Biochemist: The target is a 4-oxalocrotonate tautomerase family enzyme from Clostridium: MPHIAISMYPGRSREEKAALAEKVRTLVSEELKKDPKVVTVSVHDVPAEKWQEYLDAIPGEERFY

The starting design is an 85-residue minibinder: SNNLNPADLDMAVLVKLRMRKGEDNEEEVEGEETEKNRQEVTIVYEMSKKGNVRITMFPSPGVKPKVFRRAMKIMALMVAKKKAQ

Backbone model:
Amino acid sequence: MPHIAISMYPGRSREEKAALAEKVRTLVSEELKKDPKVVTVSVHDVPAEKWQEYLDAIPGEERFY
Amino acid sequence: SNNLNPADLDMAVLVKLRMRKGEDNEEEVEGEETEKNRQEVTIVYEMSKKGNVRITMFPSPGVKPKVFRRAMKIMALMVAKKKAQ
Repeated sequence: MPHIAISMYPGRSREEKAALAEKVRTLVSEELKKDPKVVTVSVHDVPAEKWQEYLDAIPGEERFY
Repeated sequence: SNNLNPADLDMAVLVKLRMRKGEDNEEEVEGEETEKNRQEVTIVYEMSKKGNVRITMFPSPGVKPKVFRRAMKIMALMVAKKKAQ
């Protein structure tokens, strides 16, 4: 199942995040010509002071340098 | 390129798109996701308060160009929505 994870600074309401996730799911499902039900989206708030730490962890298991 | 401090960022968005090989086509894919059949792209968009932009991309090995382009489309949507607010 295709999955999209979105991370951003905090400040968006639950409603704004849900609307964003819906648009992303629709975009991806239309481009793949798949049922939207097989596309999943998550939205994550990452505080600005944790941003660099979060980026440093992203390819951790596949990072070679 | 320039190291952007978090305190200097006006906008920061990360998009990770993950799917199994074959799911980027219109075909159903059977079996479990493994490291060998995974396609994954992470794109990071960071904009400073001065308006300088840094884009960093982390494609997994063997990711197809179509998957990469989709991740970029998602990022463009994210940037457009943030500027509209």

How does it sit?

Structural biologist: The binder's first strand pairs with a target strand, backbone to backbone, at target His3, Ala5 and Ser7. Its second strand meets target Trp51, Leu55 and Ile58, while its helix lies across target Ile4, Ile6, Leu20 and Val24. These structures, like every shift in binding we discuss, come from calculation, not experiment.

Biochemist: Call the best design so far the reference. What does the binder swap E46D do?

Structural biologist: Computed binding goes down sharply. Glu46, on the binder's second strand, hydrogen-bonds to target Trp51, and so does the shorter Asp46. Reach may matter, but the contacts don't explain so large a drop.

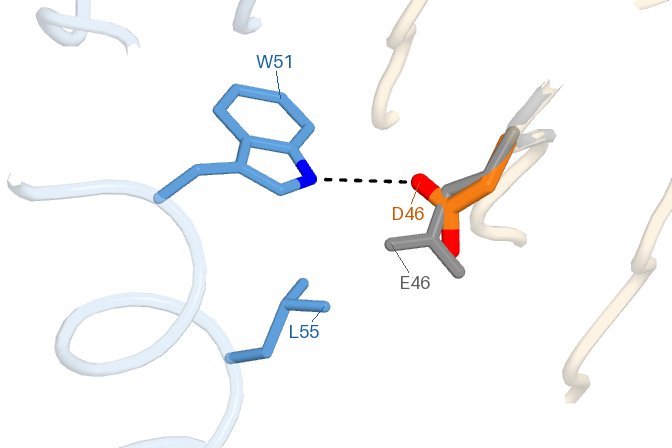
E46D beside target Trp51 and Leu55, with the old side chain gray, the new one orange and target residues blue. These views use one predicted model apiece and draw its polar contacts as dashes; the text follows the consensus of the predictions, so the two can differ.

Biochemist: What about V15A with T42W?

Structural biologist: The calculation strongly disfavors that variant. In the reference, binder Val15 only grazes the target strand from Ile4 to Ile6, and binder Thr42 rests against target Ile58. With both swaps, the binder can't be placed reliably, and their effects can't be separated.

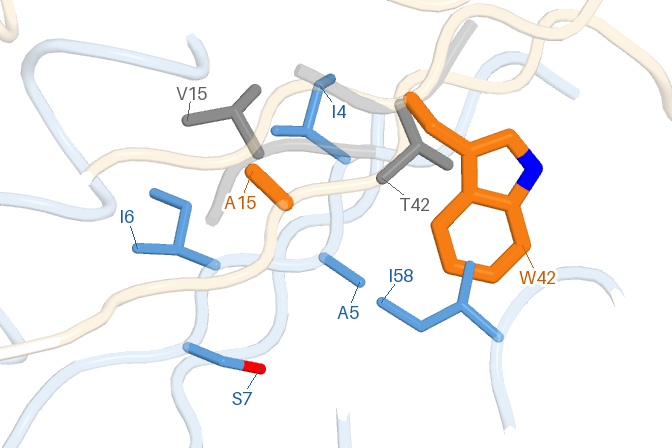
V15A and T42W laid onto the earlier design's pose, near target Ile4, Ala5, Ile6 and Ile58.

Biochemist: And M78V?

Structural biologist: Computed binding goes up, making this the reference. In the binder's helix, Val78 touches target Ile6 and Leu20 as methionine does, and adds a backbone hydrogen bond to target Arg12. Binder Pro6 and Ala12 gain backbone bonds to target Tyr9, though some other contacts go. A compact, less flexible side chain may fit this nonpolar patch more easily.

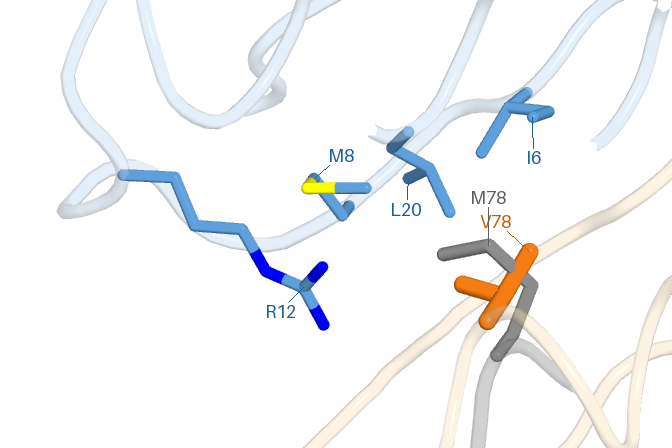
M78V with target Ile6, Met8, Arg12 and Leu20.

Biochemist: How do D10L and A12Y fare together?

Structural biologist: They send computed binding far down. On the reference's first strand, Asp10 brushes target Tyr9, while Ala12 nestles against target Tyr9 and Trp51. The variant has no dependable bound arrangement. Tyrosine could be too bulky for alanine's place, but either swap might be responsible.

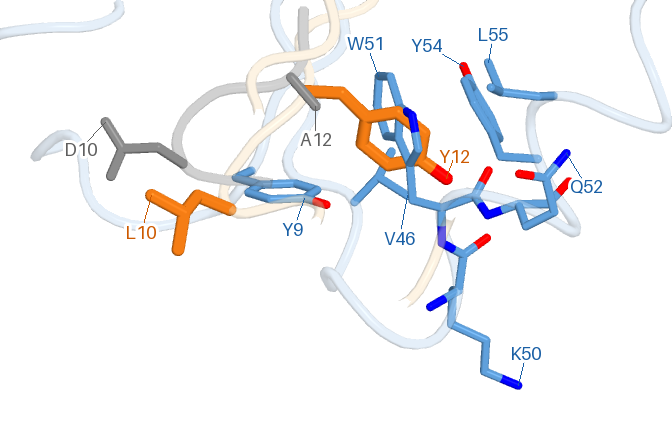
D10L and A12Y laid onto the earlier design's pose, near target Tyr9, Trp51 and Tyr54.

Biochemist: What happens with K82L?

Structural biologist: The calculation favors it, so it joins M78V in the reference. Lys82, in the binder's helix, has no stable partner and in the starting design sits near the target's likewise positive Arg12. Leu82 lies against target Met8 and Arg12, with a backbone hydrogen bond to the latter. Trading an unpaired charge for nonpolar contact probably helps.

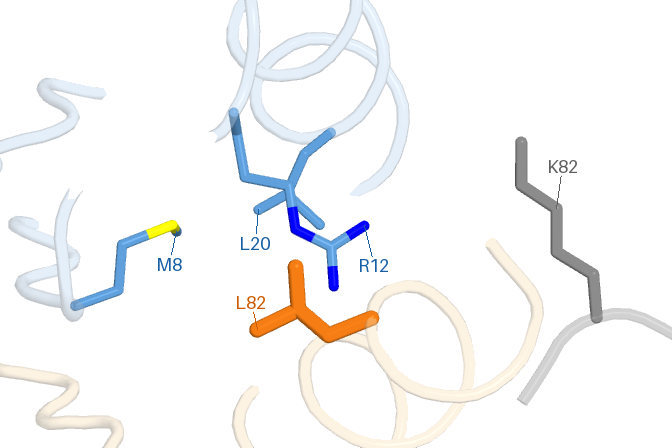
K82L with target Met8, Arg12 and Leu20, the old binder laid onto the new pose.

Biochemist: And L77K with V78E?

Structural biologist: Computed binding falls steeply. Binder Leu77 covers target Lys23, Val24 and Leu27, whereas Lys77 keeps only Leu27. Binder Glu78 leaves target Ile6 and Leu20 for Lys23 and Val24, and binder Ile74 loses target Ile4. Burying charge is costly, which likely explains it, though neither swap is isolated.

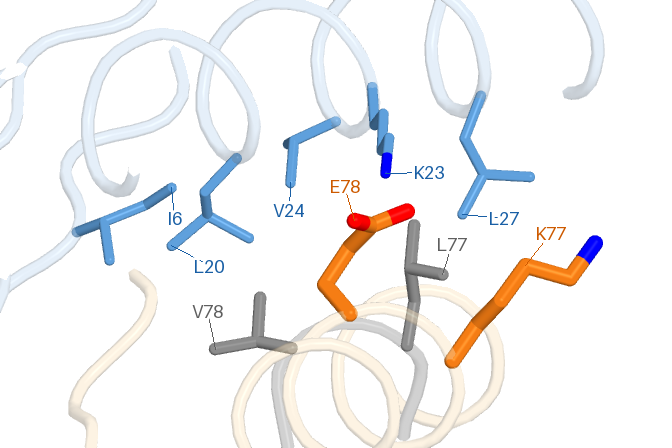
L77K and V78E with target Ile6, Leu20, Lys23, Val24 and Leu27.

Biochemist: What does E46F give?

Structural biologist: Computed binding is about level, so the reference keeps Glu46. Phenylalanine gives up the hydrogen bond to target Trp51 but leans on that ring and on target Leu55. Packing may compensate for the lost bond, which suggests this position needs no negative charge.

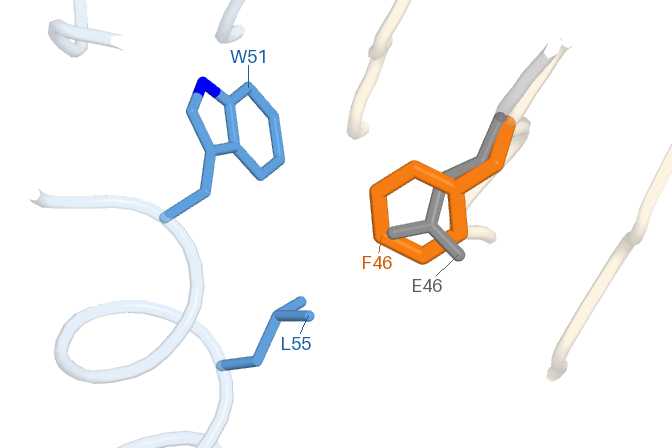
E46F with target Trp51 and Leu55.

Biochemist: How about E23D plus V78L?

Structural biologist: The calculation has no real preference, and neither is kept. In a binder loop, Asp23 still touches target Pro2 but loses glutamate's hydrogen bond to the target's Met1 backbone. Binder Leu78 retains target Ile6 and Leu20 and adds Val24. The swaps could be neutral or could cancel.

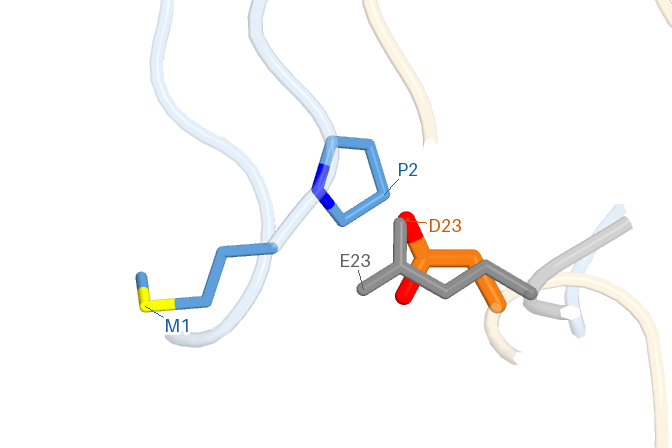
E23D with target Met1 and Pro2.

Biochemist: And P6I?

Structural biologist: Computed binding hardly moves, and the reference stands. In the binder's opening loop, Ile6 touches target Trp51 as proline does, but lacks the backbone bond to target Tyr9. That bond seems dispensable.

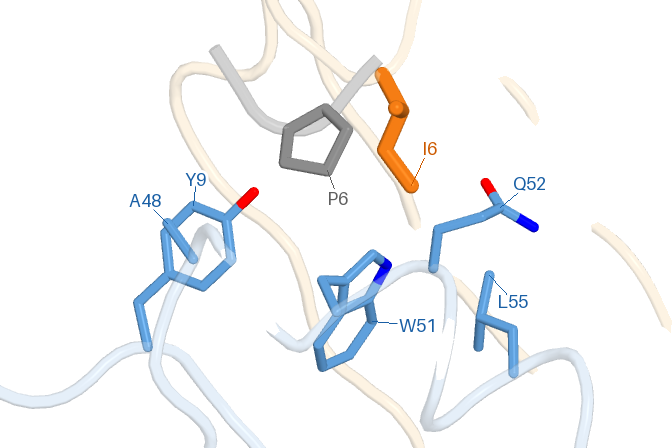
P6I with target Tyr9, Ala48 and Trp51.

Biochemist: What about L9F?

Structural biologist: It is neither favored nor disfavored, so binder Leu9 stays. From the same loop, leucine contacts target Tyr9, and phenylalanine reaches target Trp51 as well. The extra contact brings no predicted benefit.

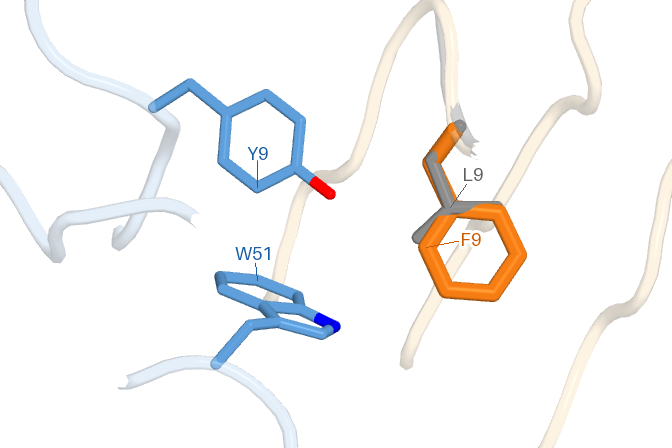
L9F with target Tyr9 and Trp51.

Biochemist: How does V15Y fare?

Structural biologist: It is heavily disfavored by the calculation. Binder Val15 hardly meets the target, yet with tyrosine no trustworthy complex emerges. Valine suits strands and may support the binder's fold where the two proteins pair. That would also fit the drop in the variant containing V15A.

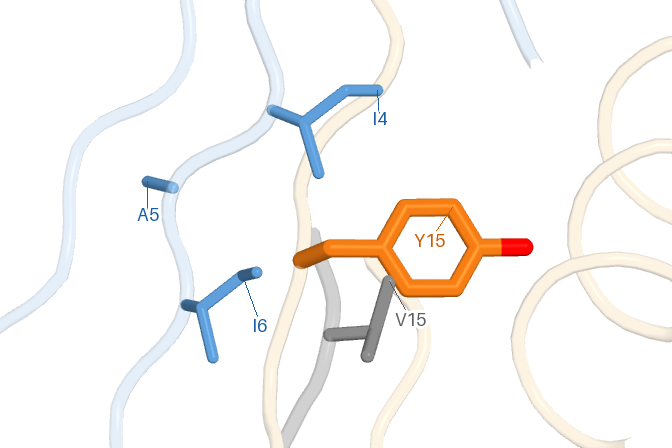
V15Y with target Ile4, Ala5 and Ile6.

Biochemist: And P6A with L9I?

Structural biologist: Computed binding is much the same, and neither carries forward. Binder Ala6 loses proline's contacts with target Tyr9 and Trp51, while binder Ile9 touches Tyr9 as leucine does. This loop appears tolerant.

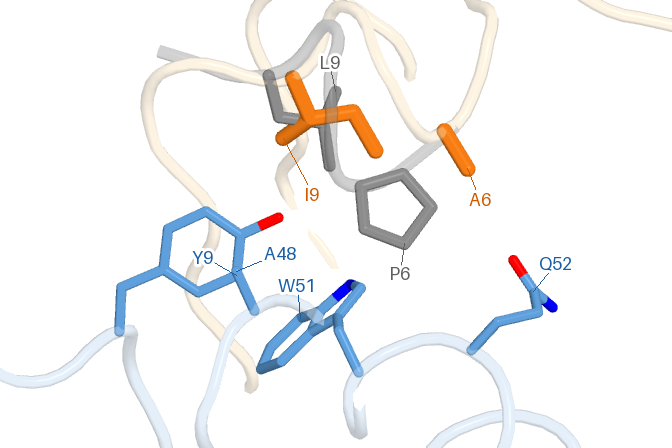
P6A and L9I with target Tyr9, Ala48, Trp51 and Gln52.

Biochemist: What does R18Q do?

Structural biologist: It leaves computed binding essentially unchanged, so binder Arg18 remains. This first-strand position bonds to target His3 through the backbone, which glutamine also does. Binder Glu26 loses its salt bridge to target Lys33 at no evident cost.

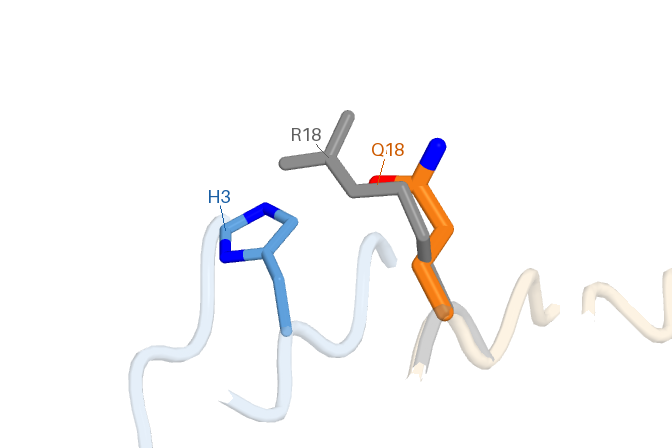
R18Q with target His3.

Biochemist: How about E26G with K81T?

Structural biologist: Computed binding rises, and both enter the reference. In the binder's loop, Gly26 replaces the salt bridge to target Lys33 with a backbone bond to target Lys34. In its helix, Thr81 keeps lysine's contacts with target Leu20 and Lys23 without putting a positive charge beside Lys23. Binder Gln85 also gains a bond to the target's Glu16 backbone. Less repulsion or a more pliable loop could contribute, but neither swap can be credited alone.

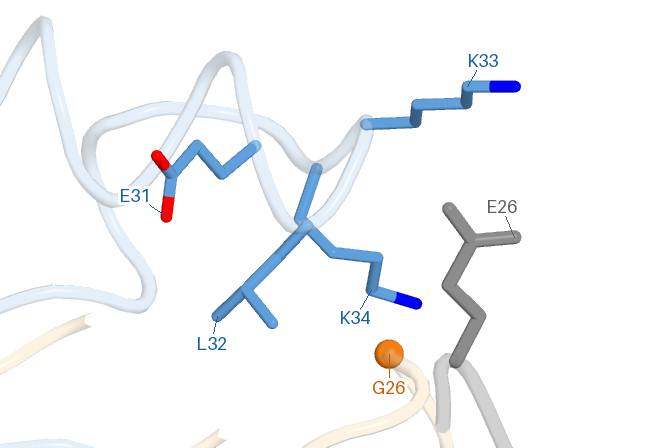
E26G with target Glu31, Leu32, Lys33 and Lys34.

Biochemist: And R18N?

Structural biologist: The calculation finds little difference, and the reference holds. Binder Asn18 keeps arginine's backbone bond to target His3, again suggesting that the side chain matters little.

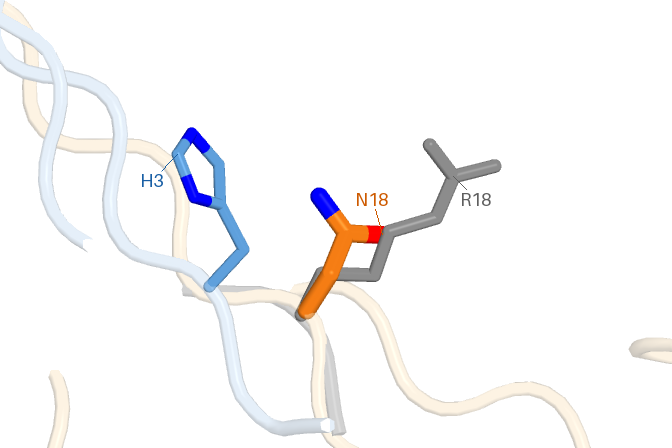
R18N with target His3.

Biochemist: What happens with L9P?

Structural biologist: Computed binding holds steady, so the swap isn't kept. Binder Pro9 exchanges leucine's packing against target Tyr9 for a backbone hydrogen bond to it, while binder Pro6 loses its own. The loop seems simply to rearrange its contacts.

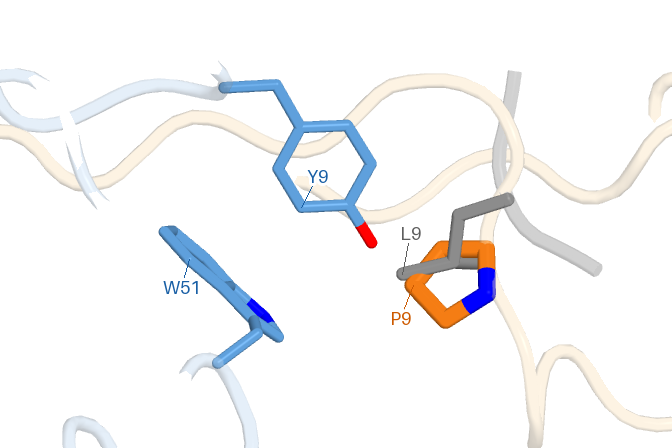
L9P with target Tyr9 and Trp51.

Biochemist: Which design comes out best overall?

Structural biologist: The one carrying E26G, M78V, K81T and K82L, with computed binding far above the start and a confidently predicted interface: SNNLNPADLDMAVLVKLRMRKGEDNGEEVEGEETEKNRQEVTIVYEMSKKGNVRITMFPSPGVKPKVFRRAMKIMALVVATLKAQ

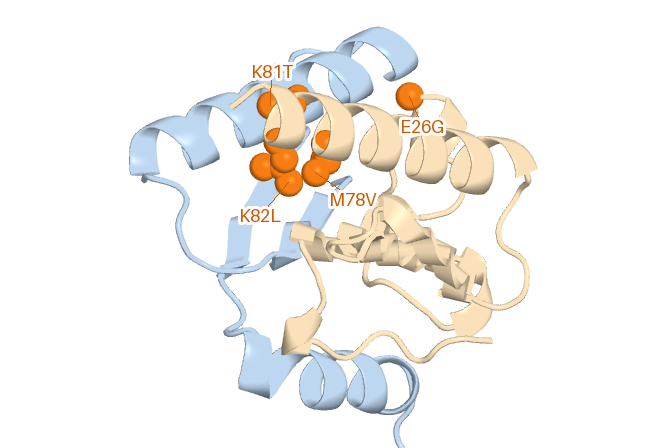
The whole final complex, with the target pale blue, the binder pale orange and side chains that differ from the start as orange spheres.

Biochemist: So what does this target want from a binder?

Structural biologist: The predictions favor a paired strand beside a helix with a nonpolar face. Binder Leu14, Lys16 and Arg18 supply the backbone pairing. Binder Ile74, Leu77, Val78 and Leu82 cover target Ile4, Ile6, Met8, Leu20, Val24 and Leu27, with valine preferred over methionine at binder position 78. At the edge, binder Arg70 and Lys73 form salt bridges to target Glu31.

They also favor keeping binder Val15 and a side chain at position 46 that reaches well toward target Trp51, whether glutamate or phenylalanine, while avoiding aspartate there. Binder position 82, and possibly 81, does better without lysine near target Arg12 and Lys23. Paired swaps argue, less certainly, against charges at binder positions 77 and 78 and large rings at 12 and 42. Binder positions 6, 9 and 18 accept every swap tried, with little change in predicted binding.